# Mutating a minibinder against DarP

How can a small helical protein grip a surface made largely of charged side chains? The site on the dual-action ribosomal maturation protein DarP, from *Actinobacillus pleuropneumoniae* serotype 5b, mixed arginines and lysines with acidic residues, a tyrosine and a proline-containing loop. Water solvates charges well, so a binder has to compensate for each one it covers.

Target sequence: MAKKRSKNEIDWTDEEEEIIWVSKSEIKRDSEHLKKLGAELIELTPQNLEKIPLDDDLKDAIRQAQSFKLEARRRQIQFIGKLLRNRDPEPIQEALDKVKNRHNQQQALLHKLELVRDQLVNMGDSSLEHLLTEHPQLDRQHLRNLIRGAQKEREANKPPKNYREIFQYLKTEIAE

Starting binder sequence: MKLSKKALEVIEALKEAAESFPGSIDTYNAIIDEFDFEDDDEDEVLWEIAKDLFGDKFLERYQ

Computed backbone of the complex, before any changes:
Amino acid sequence: MAKKRSKNEIDWTDEEEEIIWVSKSEIKRDSEHLKKLGAELIELTPQNLEKIPLDDDLKDAIRQAQSFKLEARRRQIQFIGKLLRNRDPEPIQEALDKVKNRHNQQQALLHKLELVRDQLVNMGDSSLEHLLTEHPQLDRQHLRNLIRGAQKEREANKPPKNYREIFQYLKTEIAE
Amino acid sequence: MKLSKKALEVIEALKEAAESFPGSIDTYNAIIDEFDFEDDDEDEVLWEIAKDLFGDKFLERYQ
Repeated sequence: MAKKRSKNEIDWTDEEEEIIWVSKSEIKRDSEHLKKLGAELIELTPQNLEKIPLDDDLKDAIRQAQSFKLEARRRQIQFIGKLLRNRDPEPIQEALDKVKNRHNQQQALLHKLELVRDQLVNMGDSSLEHLLTEHPQLDRQHLRNLIRGAQKEREANKPPKNYREIFQYLKTEIAE
Repeated sequence: MKLSKKALEVIEALKEAAESFPGSIDTYNAIIDEFDFEDDDEDEVLWEIAKDLFGDKFLERYQ
């Protein structure tokens, strides 16, 4: 292998060495990328891990890493990175990016729905009419009943059943 | 008073959350939903326990 002495960096000054250096740098960046990819795969839920196109050997290595802590986990991440080198990582990375993007989008939407619930309880009919304009599938009378119940629960210092149901209704109708 | 096994599990989850997070009504609601808790008689007990565990900031945004 042409990079026998390449520990950290190769200088950038020679034309031939720059070509070799760029190749060695690309290999090193790929190695660090694959370790990061492996570490991210370990953090997935079982449901999300099933969405990633992994063979049985790689799945087994990831599941083992999930059970390890400290140094054993670090060694297993390095091993997973090595296994990824023998495969095409692009389909795996693309699937991981989709899972992360969907997760982030869903968390942002759920947070928005919590804010909408609070607006409904605090501001009443004007925020309800705005919401119904954007989401005509929502049941006006059902939401109005929940909003009134939530206001009564809060005034009476009772468990926030209707308040919680507003969020669940919005989640079911808008986010699912 | 005698609490169901499910209510006792919810109480333990509330205690763990109070040790790890600033309390909020959304944290309380998430735990109630996670356990699918729907017992009306015990609901007031759990609500009072949650307020005691999470303290003054628990209801800050809700009220």

Every structure and binding outcome described here was predicted by a model, not measured. Each mutant was compared with its parent, the best design up to that point. The binder had 63 residues, and all higher residue numbers below belong to the target.

## E9K, D33N, E44K and W47F

In the starting binder, Asp33 formed a salt bridge with target Arg164 and a hydrogen bond with Gln168. Glu44 paired with Lys158, while Trp47 lay against Lys158, Pro159 and Pro160 and hydrogen-bonded to the Asn157 backbone. Glu9 had no lasting contact.

The mutant ranked lower and could not be placed reliably on the target. Removing acids and adding lysines probably suited this largely basic site poorly.

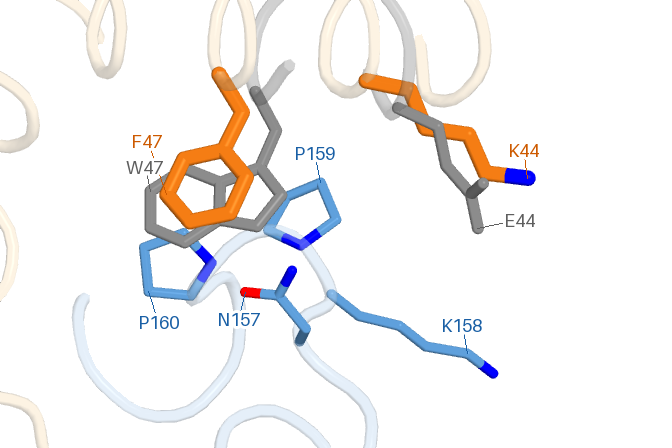
W47F and E44K beside target Asn157 to Pro160, with old side chains in gray, new ones in orange and target residues in blue. Dashes in these pictures mark polar contacts in a single prediction; only those that persist from model to model count as bonds in the text.

## D26M, D33N, D40E and K51A

Binder Asp26, Asp33 and Asp40 formed salt bridges with target Arg117, Arg164 and Lys161, respectively, and Lys51 hydrogen-bonded to Asn157.

This combination ranked far lower, with no dependable binding geometry. Neither methionine nor asparagine can balance an arginine's charge, so lost ion pairs were a plausible cause.

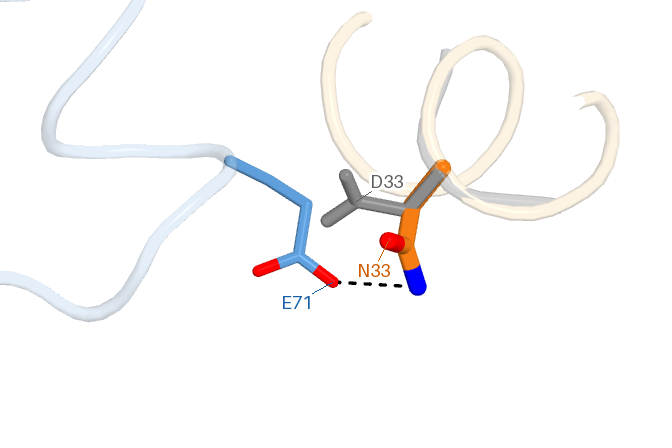
D33N near target Glu71, with the parent overlaid on the mutant's pose.

## I32Q, W47L, R61N and Y62Q

Binder Ile32 rested against Arg164, Trp47 covered the target's proline loop, and Arg61 paired with Asp118. Tyr62 nestled among Arg154, Pro160 and Tyr163.

The mutant ranked far below the parent, and its position was uncertain. Aromatic rings offer broad faces to prolines, and removing them may have cost much of the nonpolar packing.

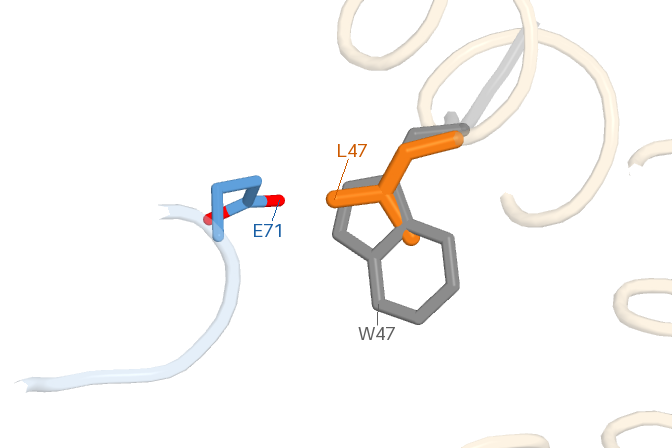
W47L near target Glu71, with the parent superimposed on the new pose.

## D43E, W47L and Y62L

Binder Asp43 touched target Pro159, on the same loop that Trp47 and Tyr62 contacted.

Lengthening the acid and turning both aromatics into leucine gave a far lower rank and no trustworthy complex. Leucine is hydrophobic too, which suggested that size or shape mattered at one or both aromatic positions.

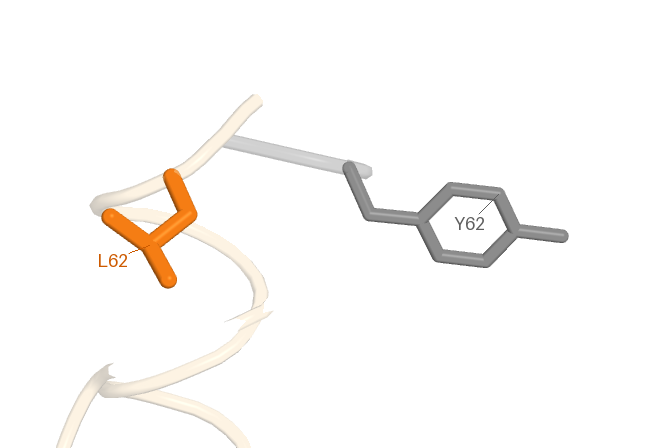
Y62L with the parent overlaid on the new pose and no target residue near enough to draw.

## N29Y, D43E, E48A and Y62L

Binder Asn29 hydrogen-bonded to Arg164, Asp43 met Pro159, and Tyr62 lay against Arg154, Pro160 and Tyr163. Glu48 had no regular partner on DarP.

This mutant also ranked far lower, without a settled pose. Keeping Trp47 was therefore insufficient. Crowding at position 29 and loss of the ring at 62 were both possible causes.

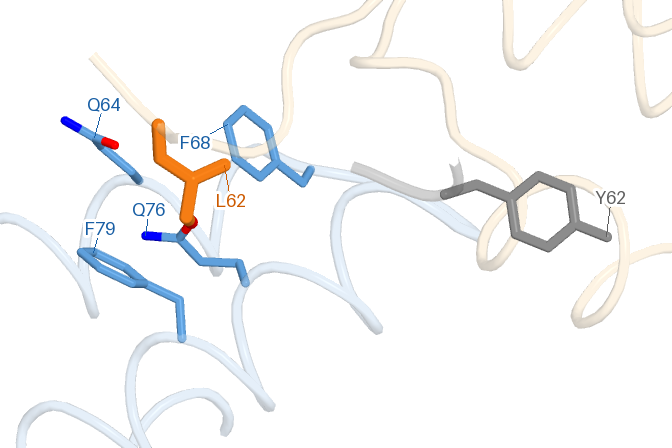
Y62L near target Gln64, Phe68, Gln76 and Phe79, with the parent overlaid on the new pose.

## I32Q, D43V and W47F

These mutations replaced the binder's Ile32, which leaned on Arg164, and Asp43 and Trp47, which shared target Pro159.

The result ranked far lower, and the model found no convincing placement. Glutamine made a nonpolar contact polar, while valine removed a charge near basic residues. Either might have hurt, but neither could be separated from the ring change.

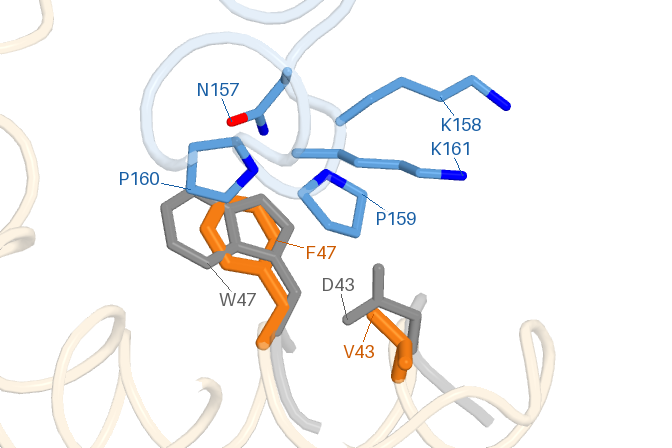
W47F and D43V beside the target loop from Asn157 to Lys161.

## D33Q, D43E and W47F

Binder Asp33 engaged Arg164 and Gln168, Asp43 touched Pro159, and Trp47 combined loop packing with a hydrogen bond to the Asn157 backbone.

The mutant ranked higher and became the parent. Gln33 only grazed its former partners, but Glu43 kept the Pro159 contact and formed a salt bridge with Arg164. Phe47 preserved the loop packing without the hydrogen bond, and Asp26 gained contact with Glu114. Glutamate's extra methylene apparently let the binder's third helix take over the pairing with Arg164. Both D43E and W47F had appeared in lower-ranked mutants, so the credit belonged to the combination.

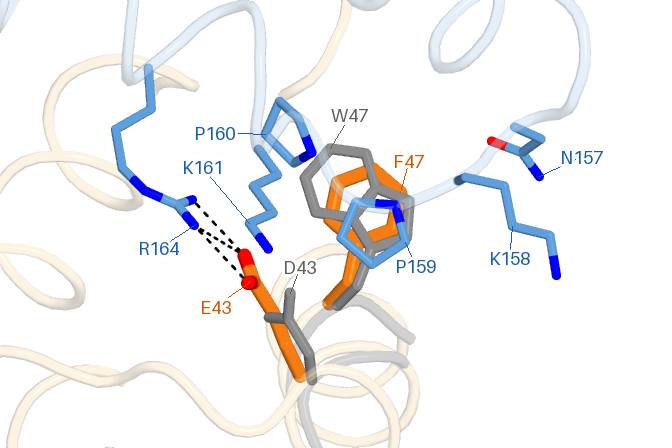
W47F and D43E with target Asn157 to Lys161 and Arg164.

## S20K, P22N, T27V and E44A

Of these binder residues, only Glu44 consistently reached DarP, pairing with Lys158 and resting on Pro159.

The rank was essentially unchanged, so the parent stayed. Ala44 merely brushed Pro159. Binder Arg61 gained a salt bridge with Glu114, and a backbone hydrogen bond to Arg154 passed from Tyr62 to Gln63. The Lys158 salt bridge seemed either dispensable or compensated.

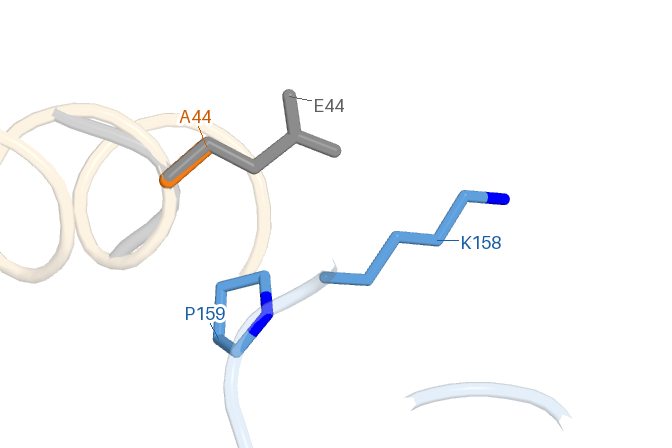
E44A beside target Lys158 and Pro159.

## I11V, S20K, P22N and E44A

Binder Glu44, the partner of Lys158, was again shortened, alongside Ile11, Ser20 and Pro22 mutations outside the contact surface.

This mutant ranked level with the parent and was not kept. Ala44 scarcely reached Pro159, and no new contacts appeared elsewhere. The salt bridge probably contributed little, as is common for ion pairs exposed to water.

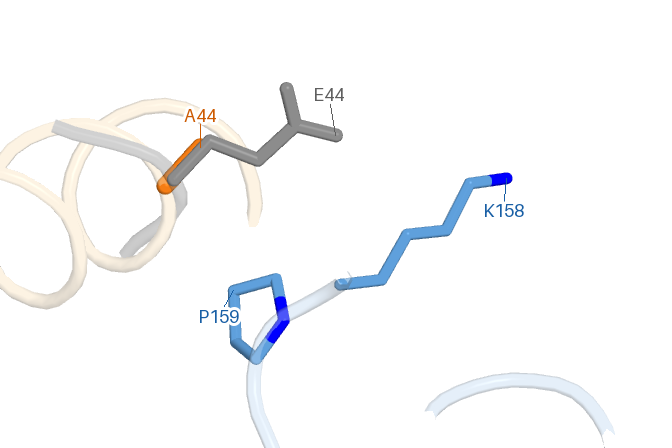
E44A with target Lys158 and Pro159.

## N29Y, D40E, F47W and Y62Q

In the parent, Asn29 hydrogen-bonded to Arg164, Asp40 paired with Lys161, and Phe47 covered the loop. Tyr62 supplied both ring packing and hydrogen bonding to Arg154.

The mutant ranked far lower and lacked a credible docked arrangement. As with the earlier N29Y mutant, added bulk beside Arg164 coincided with loss of Tyr62, leaving both under suspicion.

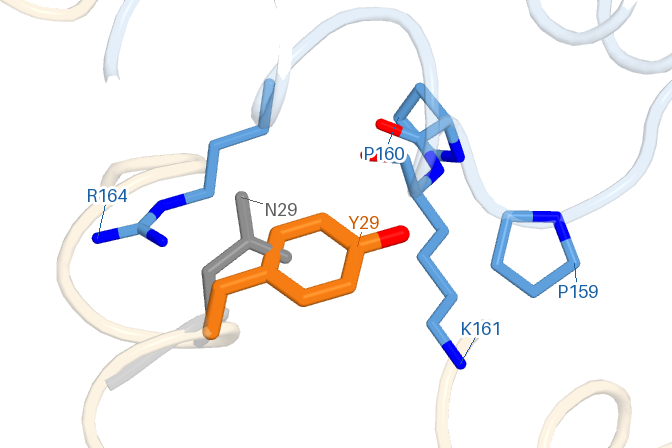
N29Y near target Pro159, Pro160, Lys161 and Arg164, with the parent overlaid on the new pose.

## N29Q, I32W, E43W and Y62D

Binder Asn29, Ile32 and Glu43 surrounded target Arg164, while Tyr62 sat against Arg154, Pro160 and Tyr163.

A far lower rank followed, with the binding mode unresolved. The tryptophans may have overfilled the space around Arg164, and aspartate was probably a poor substitute for a ring against proline.

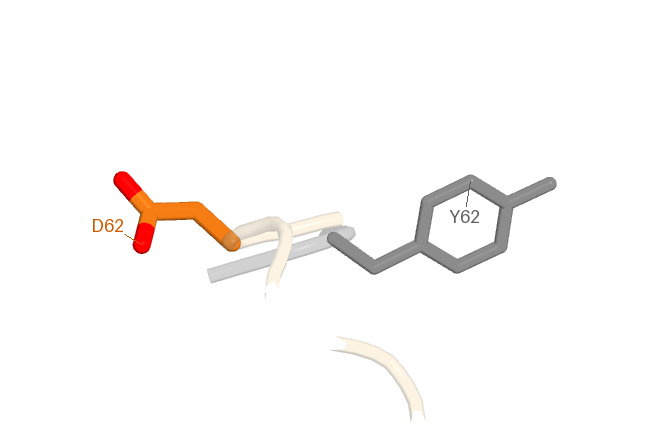
Y62D with the parent superimposed on the new pose and no target residue within drawing range.

## K2E, E9K, S20K and A30S

None of the binder's Lys2, Glu9, Ser20 or Ala30 made persistent contact with DarP.

The mutant ranked slightly higher, and all four mutations were carried forward. The new side chains also stayed out of the interface, so contacts did not explain the small gain.

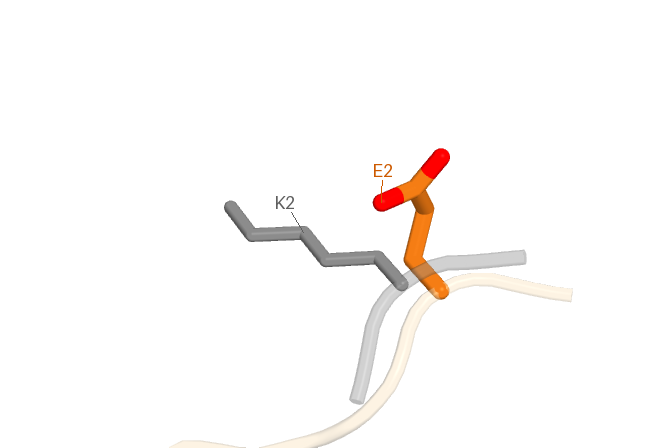
K2E, with no target residue close enough to show.

## I11V, P22N, D36G and E44A

Binder Ile11, in the first helix, and the loop residues Pro22 and Asp36 had no stable target partners. Glu44 still paired with Lys158.

The ranking hardly moved, and the parent was retained. Ala44 made only glancing contact with Pro159, again suggesting that this position did not need an acid.

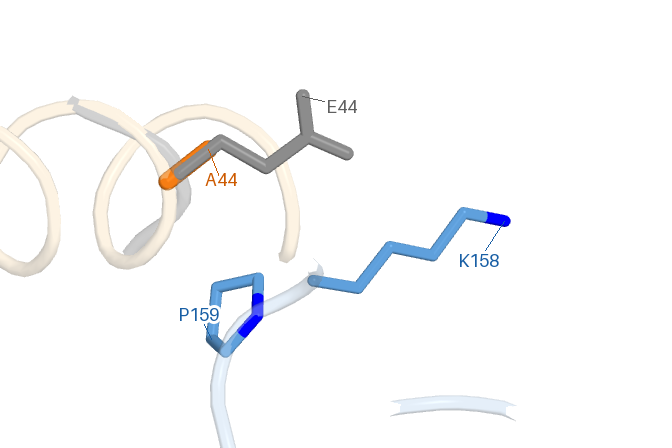
E44A next to target Lys158 and Pro159.

## I11V, F21G and D36G

These mutations trimmed binder Ile11 and removed the side chains of Phe21 and Asp36, none of which regularly touched the target.

The mutant ranked about the same and was set aside. The replacements stayed off the interface. Elsewhere, binder Gln63 gained packing against Arg154 and Asp26 lost it against Glu114, changes that were perhaps minor or offsetting.

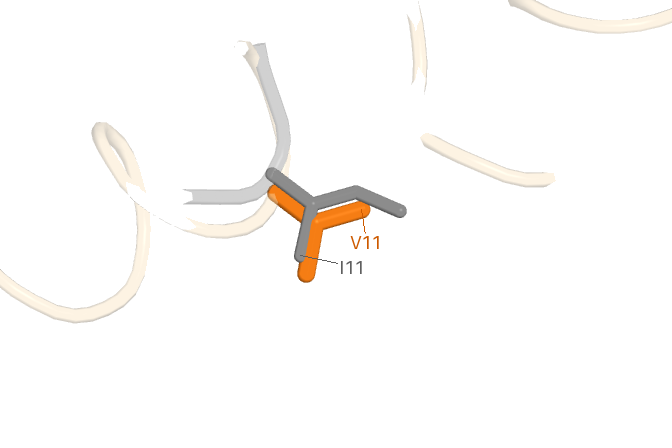
I11V, with no target residue near enough to include.

## I11V, D36G, F37L and E44A

Binder Phe37, like Ile11 and Asp36, lay outside the contact surface, whereas Glu44 met Lys158 and Pro159.

Ranking slightly higher, this mutant became the parent. Ala44 only skimmed Pro159, and the other replacements found no steady partners. F37L was the one mutation absent from the earlier neutral sets and might have subtly adjusted its loop, but it was not tested alone and the contacts offered no explanation.

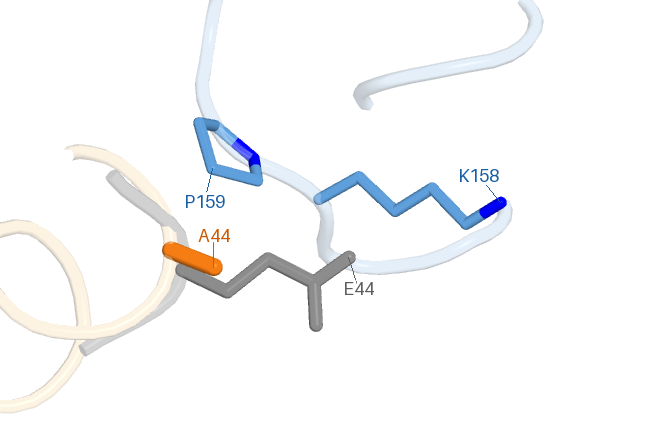
E44A alongside target Lys158 and Pro159.

## K20G, P22D, Q33N and Y62L

In this parent, Gln33 rested on Gln168, and Tyr62 contacted Arg154, Pro160 and Tyr163. Lys20 and Pro22 did not engage DarP.

The mutant ranked far lower. Leu62 kept its backbone hydrogen bond and its packing against Arg154 and Tyr163, but lost Pro160 and the side-chain hydrogen bond to the Arg154 backbone. Asn33 touched Arg164 instead of Gln168, Asp40 gained packing on Lys161, and Asp26 lost it on Glu114. The missing ring and hydroxyl were a likely cause, although glycine could also have loosened the first helix.

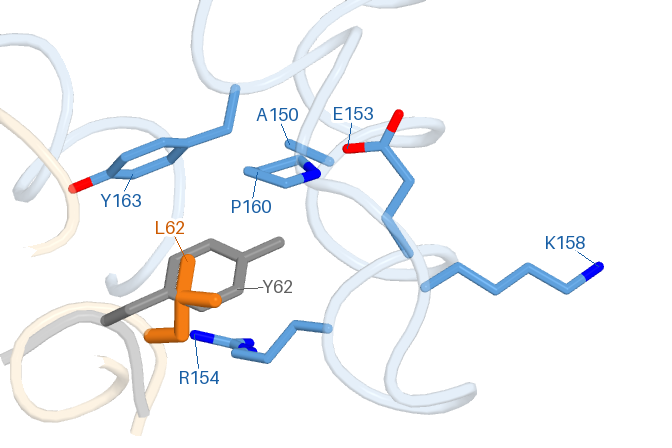
Y62L among target Ala150, Glu153, Arg154, Lys158, Pro160 and Tyr163.

## N29T, Q33D and F47W

Binder Asn29 hydrogen-bonded to Arg164, Gln33 touched Gln168, and Phe47 lay on the loop. The latter two reverted to their starting identities.

This design ranked lower. Thr29 packed against Tyr163 and Arg164 without the hydrogen bond. Asp33 recovered its original contacts, while Trp47 covered the loop without bonding to Asn157. Binder Gln63 gained a hydrogen bond to Asn157 as Lys51 lost its own, Ile25 left Pro160, and Tyr62 lost its backbone bond to Arg154. The restored salt bridge apparently could not offset these scattered losses.

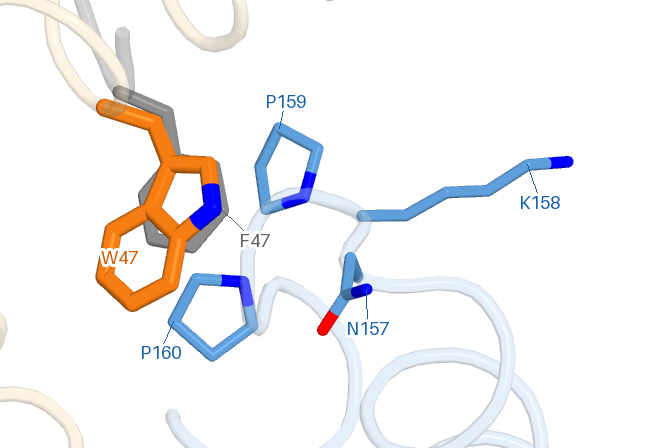
F47W against target Asn157, Lys158, Pro159 and Pro160.

## A7Q, D26Y, Q33N and A44R

Binder Asp26 paired with Arg117 despite lying near the like-charged Glu114. Gln33 touched Gln168, Ala44 grazed Pro159, and Ala7 had no lasting contact.

The mutant ranked far lower, and its orientation on DarP was unreliable. Losing the partner for Arg117 and adding a positive charge near Lys158 may both have been costly.

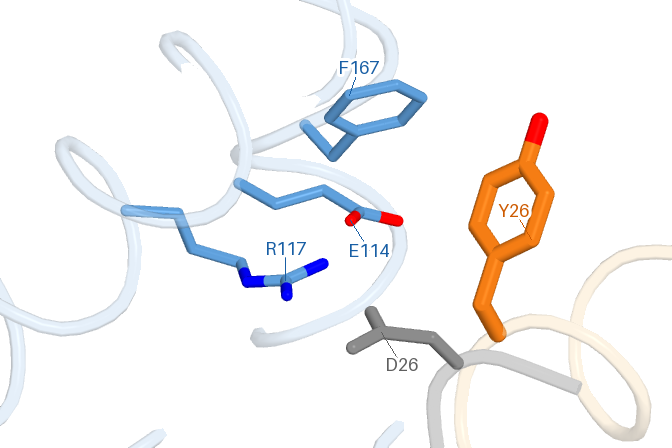
D26Y with target Glu114, Arg117 and Phe167.

## The resulting design and what DarP asked of it

The best design was the mutant that introduced I11V, D36G, F37L and E44A, having inherited D33Q, D43E and W47F, and then K2E, E9K, S20K and A30S. It ranked far higher than the start, although its predicted interface was only moderately confident.

Final binder sequence: MELSKKALKVVEALKEAAEKFPGSIDTYNSIIQEFGLEDDDEEAVLFEIAKDLFGDKFLERYQ

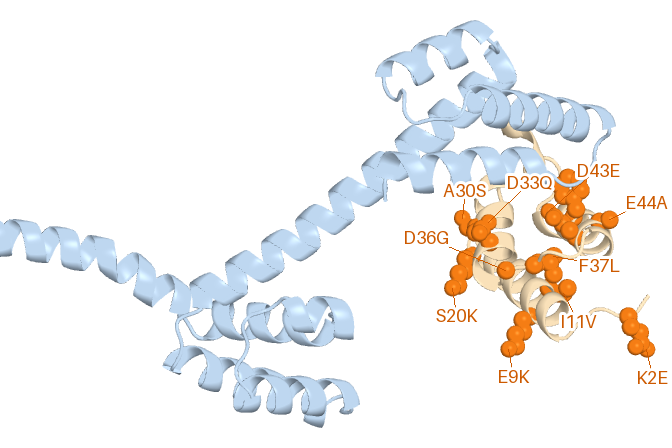
The final complex, with the target in pale blue, the binder in pale orange and side chains that differ from the start as orange spheres.

The predictions favored aromatic and nonpolar packing around target Pro159 and Pro160, supplied by binder Ile25, Tyr28, Phe47 and Tyr62. Every mutant lacking Tyr62 ranked far lower, as did both with leucine at 47, though always in the company of other mutations.

Around that patch, the favored designs met target Arg164 with a small hydrogen-bonding amide at 29, isoleucine at 32 and glutamate at 43, while Gln33 rested on Gln168. They also kept binder Asp26 opposite Arg117, Asp40 opposite Lys161, Lys51 beside Asn157 and Arg61 opposite Asp118, although none of these pairings was tested alone.

Position 44 tolerated alanine, whereas lysine or arginine there appeared only in lower-ranked mutants, as did asparagine at 33. On the strength of these predictions, the changes to avoid were removing the rings against the prolines, disturbing Asn29 and Ile32 beside Arg164, and aiming extra positive charge at the target's lysine-bearing loop.